# Side-chain changes in a minibinder for a phosphopantetheine-binding protein

The target is a phosphopantetheine-binding protein from Rummeliibacillus, or possibly one domain of it.

Target sequence: MTKQELKTLVQEYLDEDLEEVDWTESLLDLGMDSIRMMAIVDDIRVTGINVNFMEFAEKPSLEGWYNAITLHTN

Starting minibinder: SIFAMIARYFFELIKSLYGLVQDMLAYARLTRRERRTLYRVLDELEEARDAFRNGEISIYELNDILTEIFRPYNEVLHAVEARARAQ

Folding the sequences together gives this model.
Amino acid sequence: MTKQELKTLVQEYLDEDLEEVDWTESLLDLGMDSIRMMAIVDDIRVTGINVNFMEFAEKPSLEGWYNAITLHTN
Amino acid sequence: SIFAMIARYFFELIKSLYGLVQDMLAYARLTRRERRTLYRVLDELEEARDAFRNGEISIYELNDILTEIFRPYNEVLHAVEARARAQ
């Protein structure tokens, strides 16, 4: 999964435009919640990348999520 | 602590899912299979919450269980949403 693919996926769950967002910014400050976070985790897992909710909740930013995805992708 | 924060997120997730499932059971057009699935989701959410509160499962086991519960919930949700659009 590329950075652009992740941004496109997360954008589906938020009203705020992510194009100019700082990747270190907390997605919770942009309106992300636990249900949508889990839905995003599930969408990624359907593609075969075994990220989990705890990883996403620990670092709830595009950077944090991309790093977790990369670790599971090898 | 980071674990206390994560546990709070899991309790909020369980509470939110429980409410969303109850709303679907009350108001959505559901097949018999979908209704049975949602009742199972409610039971599994209660069991997971209680097991974690009682120290019977770890936060890692709770994470795995909630991940597994979410898939059938989400499948029913998508079916309900698709039917609502068609109407």

Every structure and outcome here is a computed prediction, and none has been checked by experiment.

## Helix 1 beside the target's F53 and A57

What does F10L do? The binder's F10, in helix 1, rests against the target's F53 and M54.

Result: The mutant ranks better than the starting design and becomes the running best. L10 keeps F53 but lets go of M54, as does the binder's I59, while the backbone of binder Y9 gains a hydrogen bond to target S34. The smaller side chain may let the helix settle more comfortably.

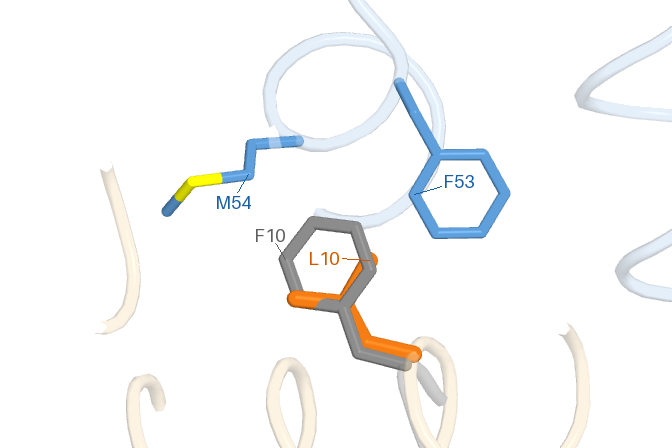
F10L beside target F53 and M54, with the old side chain in gray, the new one in orange and target residues in blue. Only one of the repeated predictions is pictured each time, with dashes for its possible hydrogen bonds; only those that persist from model to model count as bonds in the text.

How does M5V fare? The binder's M5 only grazes the target's A57.

Result: It scores level with the running best and is not kept. V5 has no lasting contact with the target, and binder I59 returns to target M54. The methionine probably contributes little.

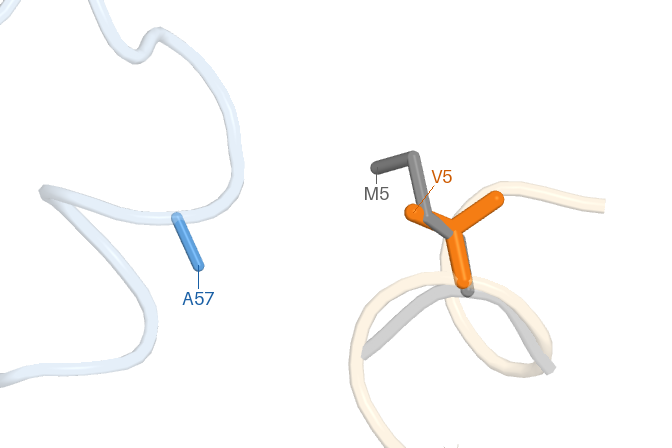
M5V near target A57.

## Around the target's D42 and E58

What happens with R71K? The binder's R71, in helix 3, forms a salt bridge with the target's D42 while lying near the similarly charged target R45.

Result: The modelled interaction gets weaker. K71 hardly reaches D42 and the salt bridge disappears, although binder I59 regains target M54. Lysine keeps the charge, but its shorter reach and smaller tip may be less suited to engaging this aspartate.

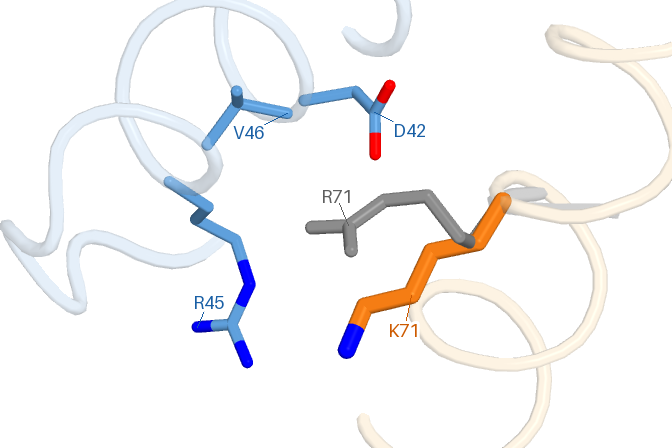
R71K with target D42, R45 and V46.

And R71H, which replaces the same salt-bridging arginine with a ring?

Result: This mutation is predicted to be harmless, but with no gain, R71 stays. H71 lies against target D42 and hydrogen-bonds to it, without placing a like charge near R45. Together, the two mutants suggest that a direct polar contact with D42 matters more than positive charge alone.

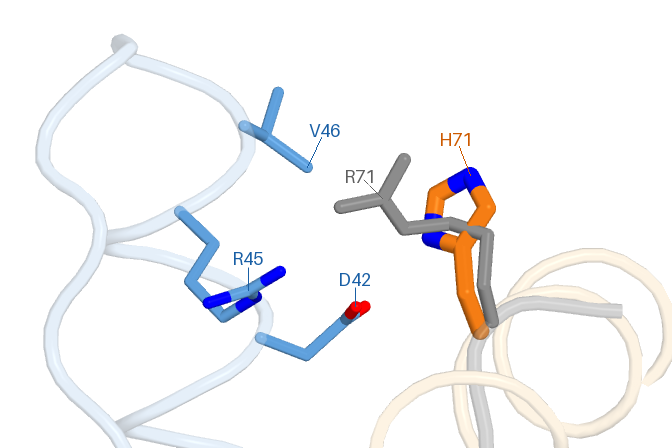
R71H with target D42, R45 and V46.

What about I2R? The binder's I2, at the start of helix 1, leans on the target's E58.

Result: The ranking is essentially unchanged, and I2 remains. R2 keeps the contact and adds a salt bridge to E58. Ion pairs at an interface's edge compete with water, which may explain why this one earns nothing.

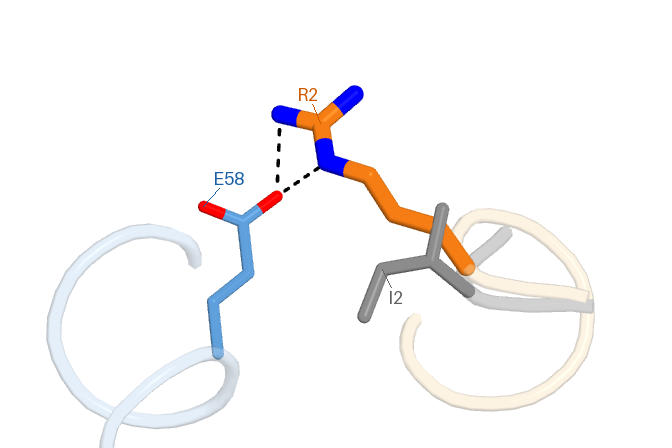
I2R beside target E58.

## The surface around the target's M54, M38 and R45

What comes of I59S? In the running best, the binder's I59, in helix 3, only brushes the target's M54.

Result: The mutant ranks far worse. S59 brushes M54 too, and the backbone hydrogen bond from binder Y9 to target S34 is lost. The local contacts do not explain so large a drop. Isoleucine may support the binder's own helical packing in a way that small, polar serine cannot.

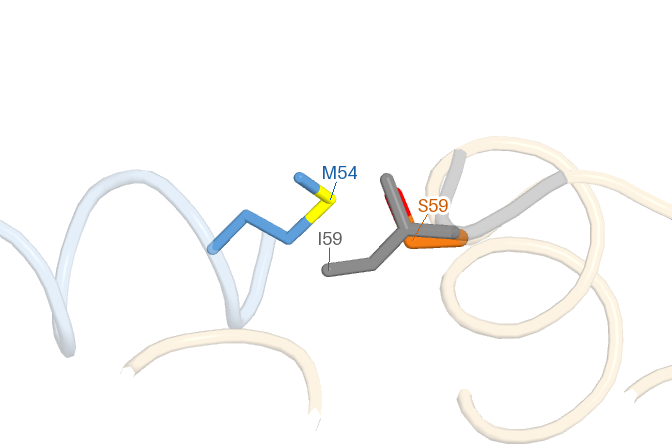
I59S near target M54.

How does L13F compare? The binder's L13, in helix 1, nestles among the target's S34, I35 and M38.

Result: It scores below the running best. F13 touches the same residues, but binder Y9 loses its backbone hydrogen bond to S34. The bulkier ring plausibly nudges the helix out of place without finding any new partner.

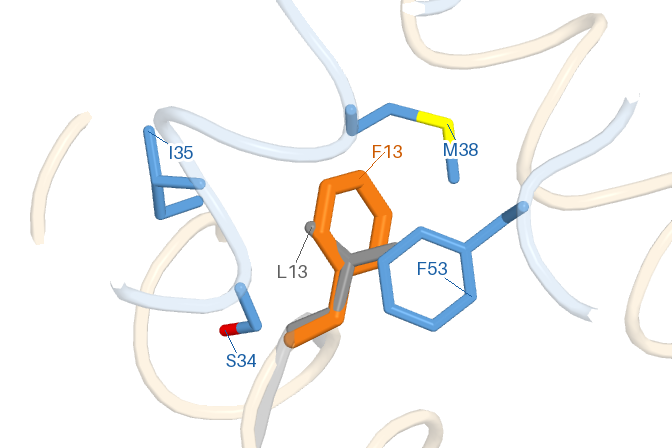
L13F among target S34, I35, M38 and F53.

What is the effect of L66R? The binder's L66, in helix 3, makes only glancing contact with the target's M38.

Result: By the model, this mutant is far less likely to bind. No reliable bound arrangement emerges, so there are no new contacts to inspect. A long, charged side chain is probably hard to accommodate beside this greasy patch.

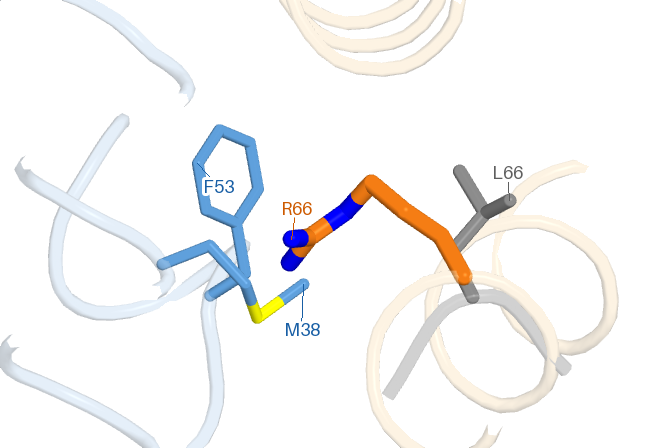
L66R laid onto the running best's pose, with target M38 and F53.

And T67R, one position along? The binder's T67 sits against the target's R45.

Result: The mutation is predicted to be very harmful, and the model cannot place the binder with confidence. Crowding and repulsion between the new arginine and target R45 are reasonable suspects, though neither can be confirmed without a dependable structure.

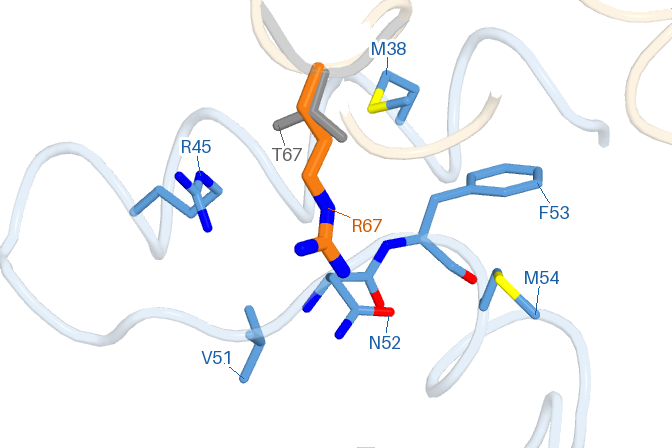
T67R laid onto the running best's pose, near target M38, R45, N52, F53 and M54.

## The patches at the target's M37 and A39

What does Y9M change? The binder's Y9 touches the target's L28, F53 and A57, and its backbone hydrogen-bonds to target S34.

Result: The modelled interaction gets stronger, and Y9M joins F10L in the running best. M9 retains F53 and A57 and picks up target M37, giving up L28 and the hydrogen bond. A slimmer, nonpolar side chain may fit this hydrophobic patch more easily than tyrosine's ring and hydroxyl.

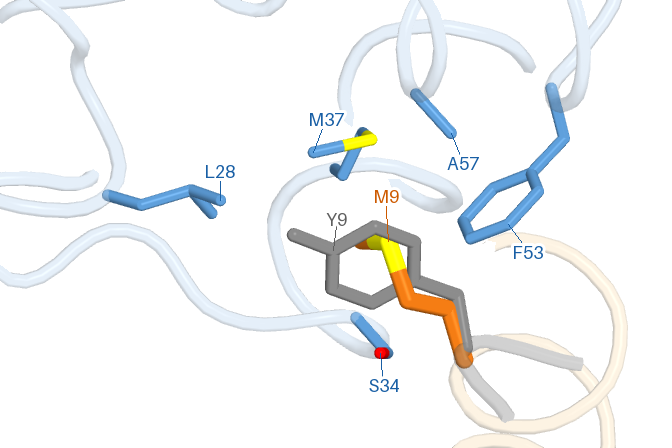
Y9M among target L28, S34, M37, F53 and A57.

What happens with N74H? The binder's N74, in helix 3, makes a hydrogen bond to the target's D42.

Result: The mutant scores above the running best and takes its place. H74 preserves the hydrogen bond and lays its ring against target A39 and D42, while binder R71 now reaches target V46. Histidine seems to add packing surface without sacrificing the polar contact.

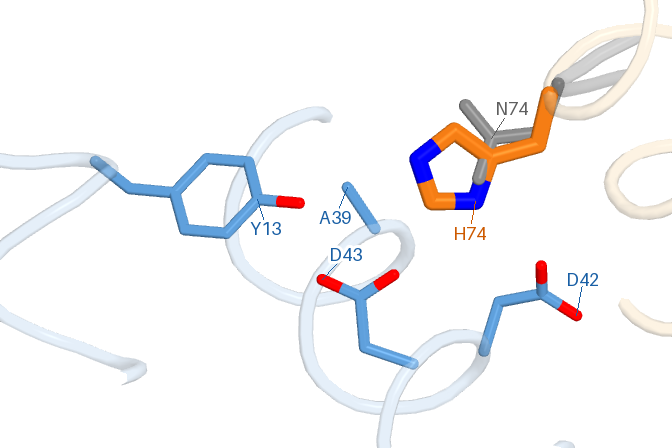
N74H with target Y13, A39, D42 and D43.

How does I6L fare? The binder's I6, in helix 1, lies against the target's M54 and E58.

Result: It ranks about the same, so I6 stays. L6 adds target A57, and binder L10 reaches M54. Meanwhile, binder L13 loses a backbone hydrogen bond it now has to target S34, and binder F70 loses a contact with target I35. These gains and losses may simply cancel.

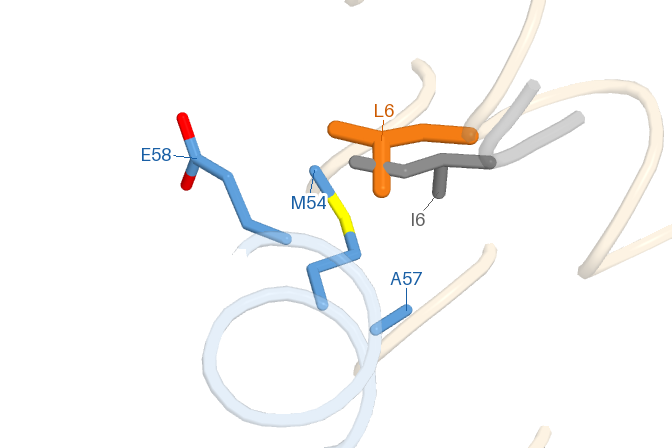
I6L with target M54, A57 and E58.

## Helix 3 over the target's M38

What about F70R? The binder's F70 spreads across the target's I35, M38, A39 and D42.

Result: The mutant scores far below the running best. R70 keeps M38 and forms a salt bridge with D42, but abandons I35 and A39. Binder L13 gains target F53 and loses its hydrogen bond to S34, while binder L17 and T67 come away from target I35 and R45, respectively. The ion pair appears to be a poor trade for a broad nonpolar ring.

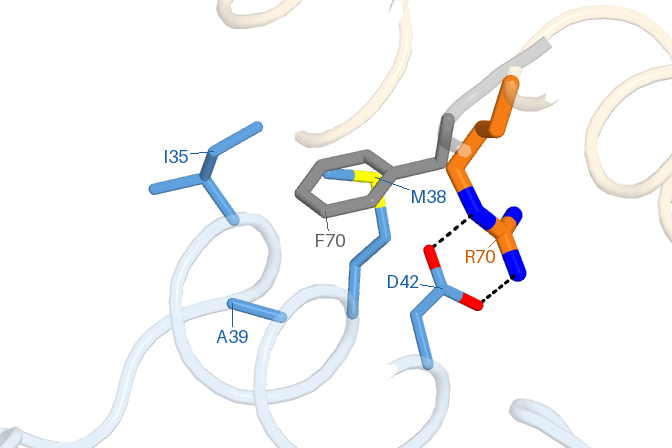
F70R with target I35, M38, A39 and D42.

What does L66F do? It puts an aromatic ring where the binder's L66 skims the target's M38.

Result: The modelled interaction gets much weaker. F66 and binder T67 both press against M38, and binder L13 reaches target F53. However, L13's hydrogen bond to S34 goes, binder M9 leaves target M37, and binder F70 leaves target I35. Since arginine also does badly here, position 66 probably has little room for anything larger than leucine.

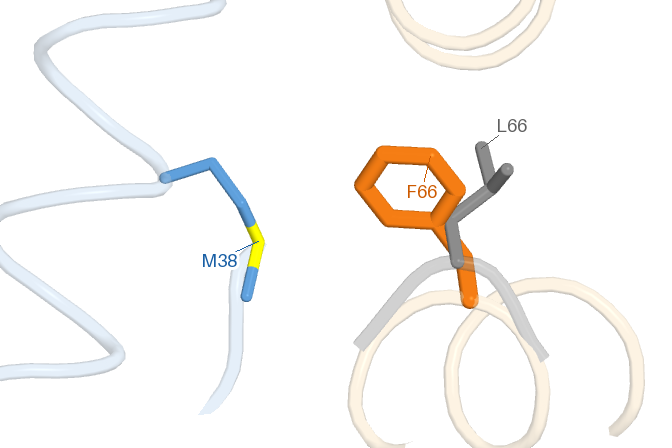
L66F beside target M38.

## Along both helices, from the target's F53 to D42

How does M9L compare? The binder's M9 touches the target's M37, F53 and A57.

Result: The model rates the two about equally, and M9 is retained. L9 holds on to F53 alone. This suggests that the earlier gain from Y9M owes more to replacing tyrosine with a smaller nonpolar residue than to reaching M37.

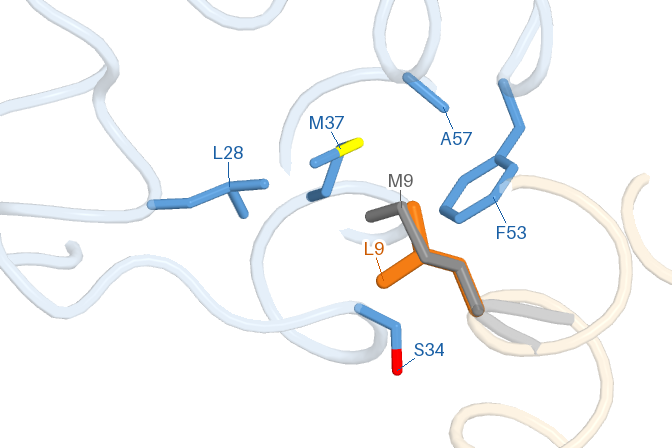
M9L among target L28, S34, M37, F53 and A57.

What comes of Y60K? The binder's Y60, in helix 3, rests on the target's M54.

Result: The mutation is predicted to be harmless and is not carried forward. K60 scarcely touches M54, so the tyrosine's contact seems dispensable, perhaps because binder I6 and N63 also cover that methionine.

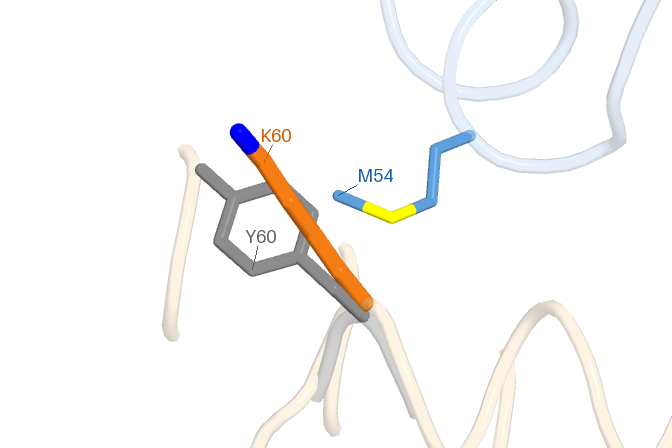
Y60K near target M54.

What is the effect of H74Y? The binder's H74 lies against the target's A39 and D42 and hydrogen-bonds to the latter.

Result: The mutant is less likely to bind, by the model. Y74 keeps A39 but leaves D42, hydrogen-bonding to target Y13 instead. The binder also loses L13's hydrogen bond to target S34, F70's contact with I35 and R71's with V46. Tyrosine may be too long to engage D42 as asparagine and histidine do.

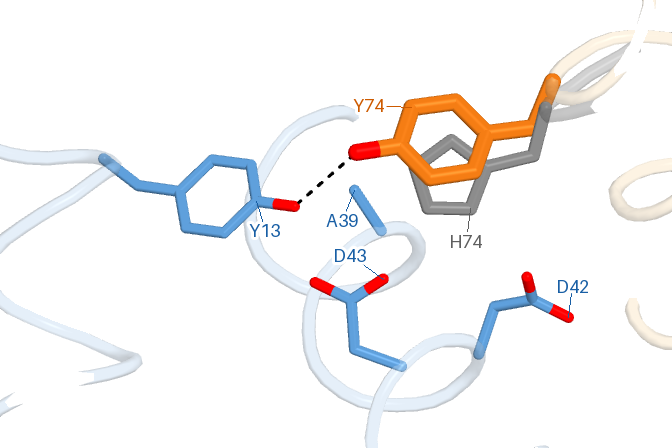
H74Y with target Y13, A39, D42 and D43.

What happens with E12D? The binder's E12, in helix 1, has only marginal contact with the target's S34.

Result: The predicted interaction is about as strong as before, and E12 stays. D12 is just as marginal, so shortening this acidic side chain apparently disturbs little.

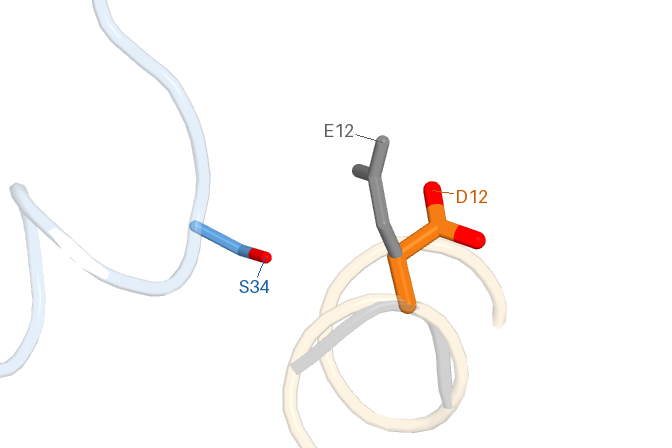
E12D near target S34.

And F70T? Here threonine replaces the binder's ring that covers the target's I35, M38, A39 and D42.

Result: The mutant ranks far worse, and the model finds no convincing way to dock it. Threonine is probably too small to cover the patch. Along with F70R, this points to the large hydrophobic face of F70 as an anchor.

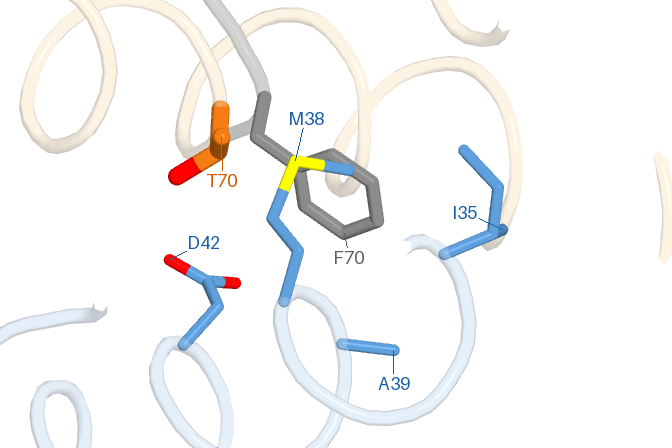
F70T with target I35, M38, A39 and D42.

## What this target wants from a binder

The best design is Y9M+F10L+N74H. It ranks far better than the starting design, and its interface is predicted with confidence.

Final minibinder: SIFAMIARMLFELIKSLYGLVQDMLAYARLTRRERRTLYRVLDELEEARDAFRNGEISIYELNDILTEIFRPYHEVLHAVEARARAQ

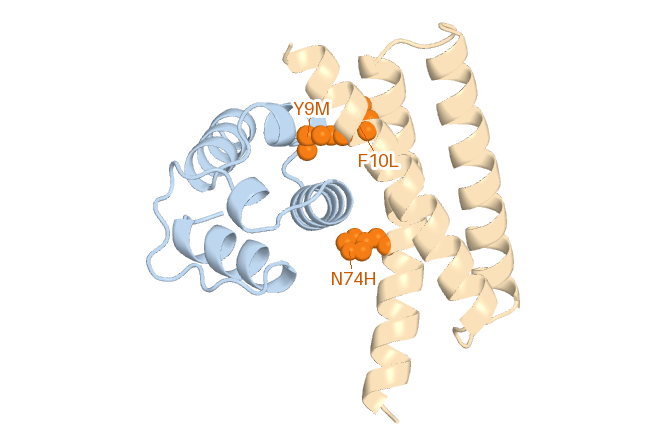
The final complex, with the target in pale blue, the binder in pale orange and the side chains that differ from the start as orange spheres.

The predictions favor medium-sized, nonaromatic hydrophobic residues along binder helix 1: methionine or leucine at 9 and leucine at 10 against target F53, and leucine at 13 against target S34, I35 and M38. An aromatic ring ranks worse at each of these positions. Binder S16, L17 and L20 also cover target I35, though they remain untested.

On helix 3, the predictions favor phenylalanine at 70 over the target's I35, M38 and A39, followed by side chains that bond directly to target D42: arginine or histidine at 71, and histidine at 74. Binder I59 and L66 are worth preserving despite their faint target contacts. Positions 2, 5, 6, 12 and 60 each tolerate the substitution tried.

The changes to avoid, by the model, are serine at 59, extra bulk at 66, arginine at 67 beside target R45, and arginine or threonine in place of the ring at 70. Lysine at 71 and tyrosine at 74, which both lose hold of target D42, are also disfavored.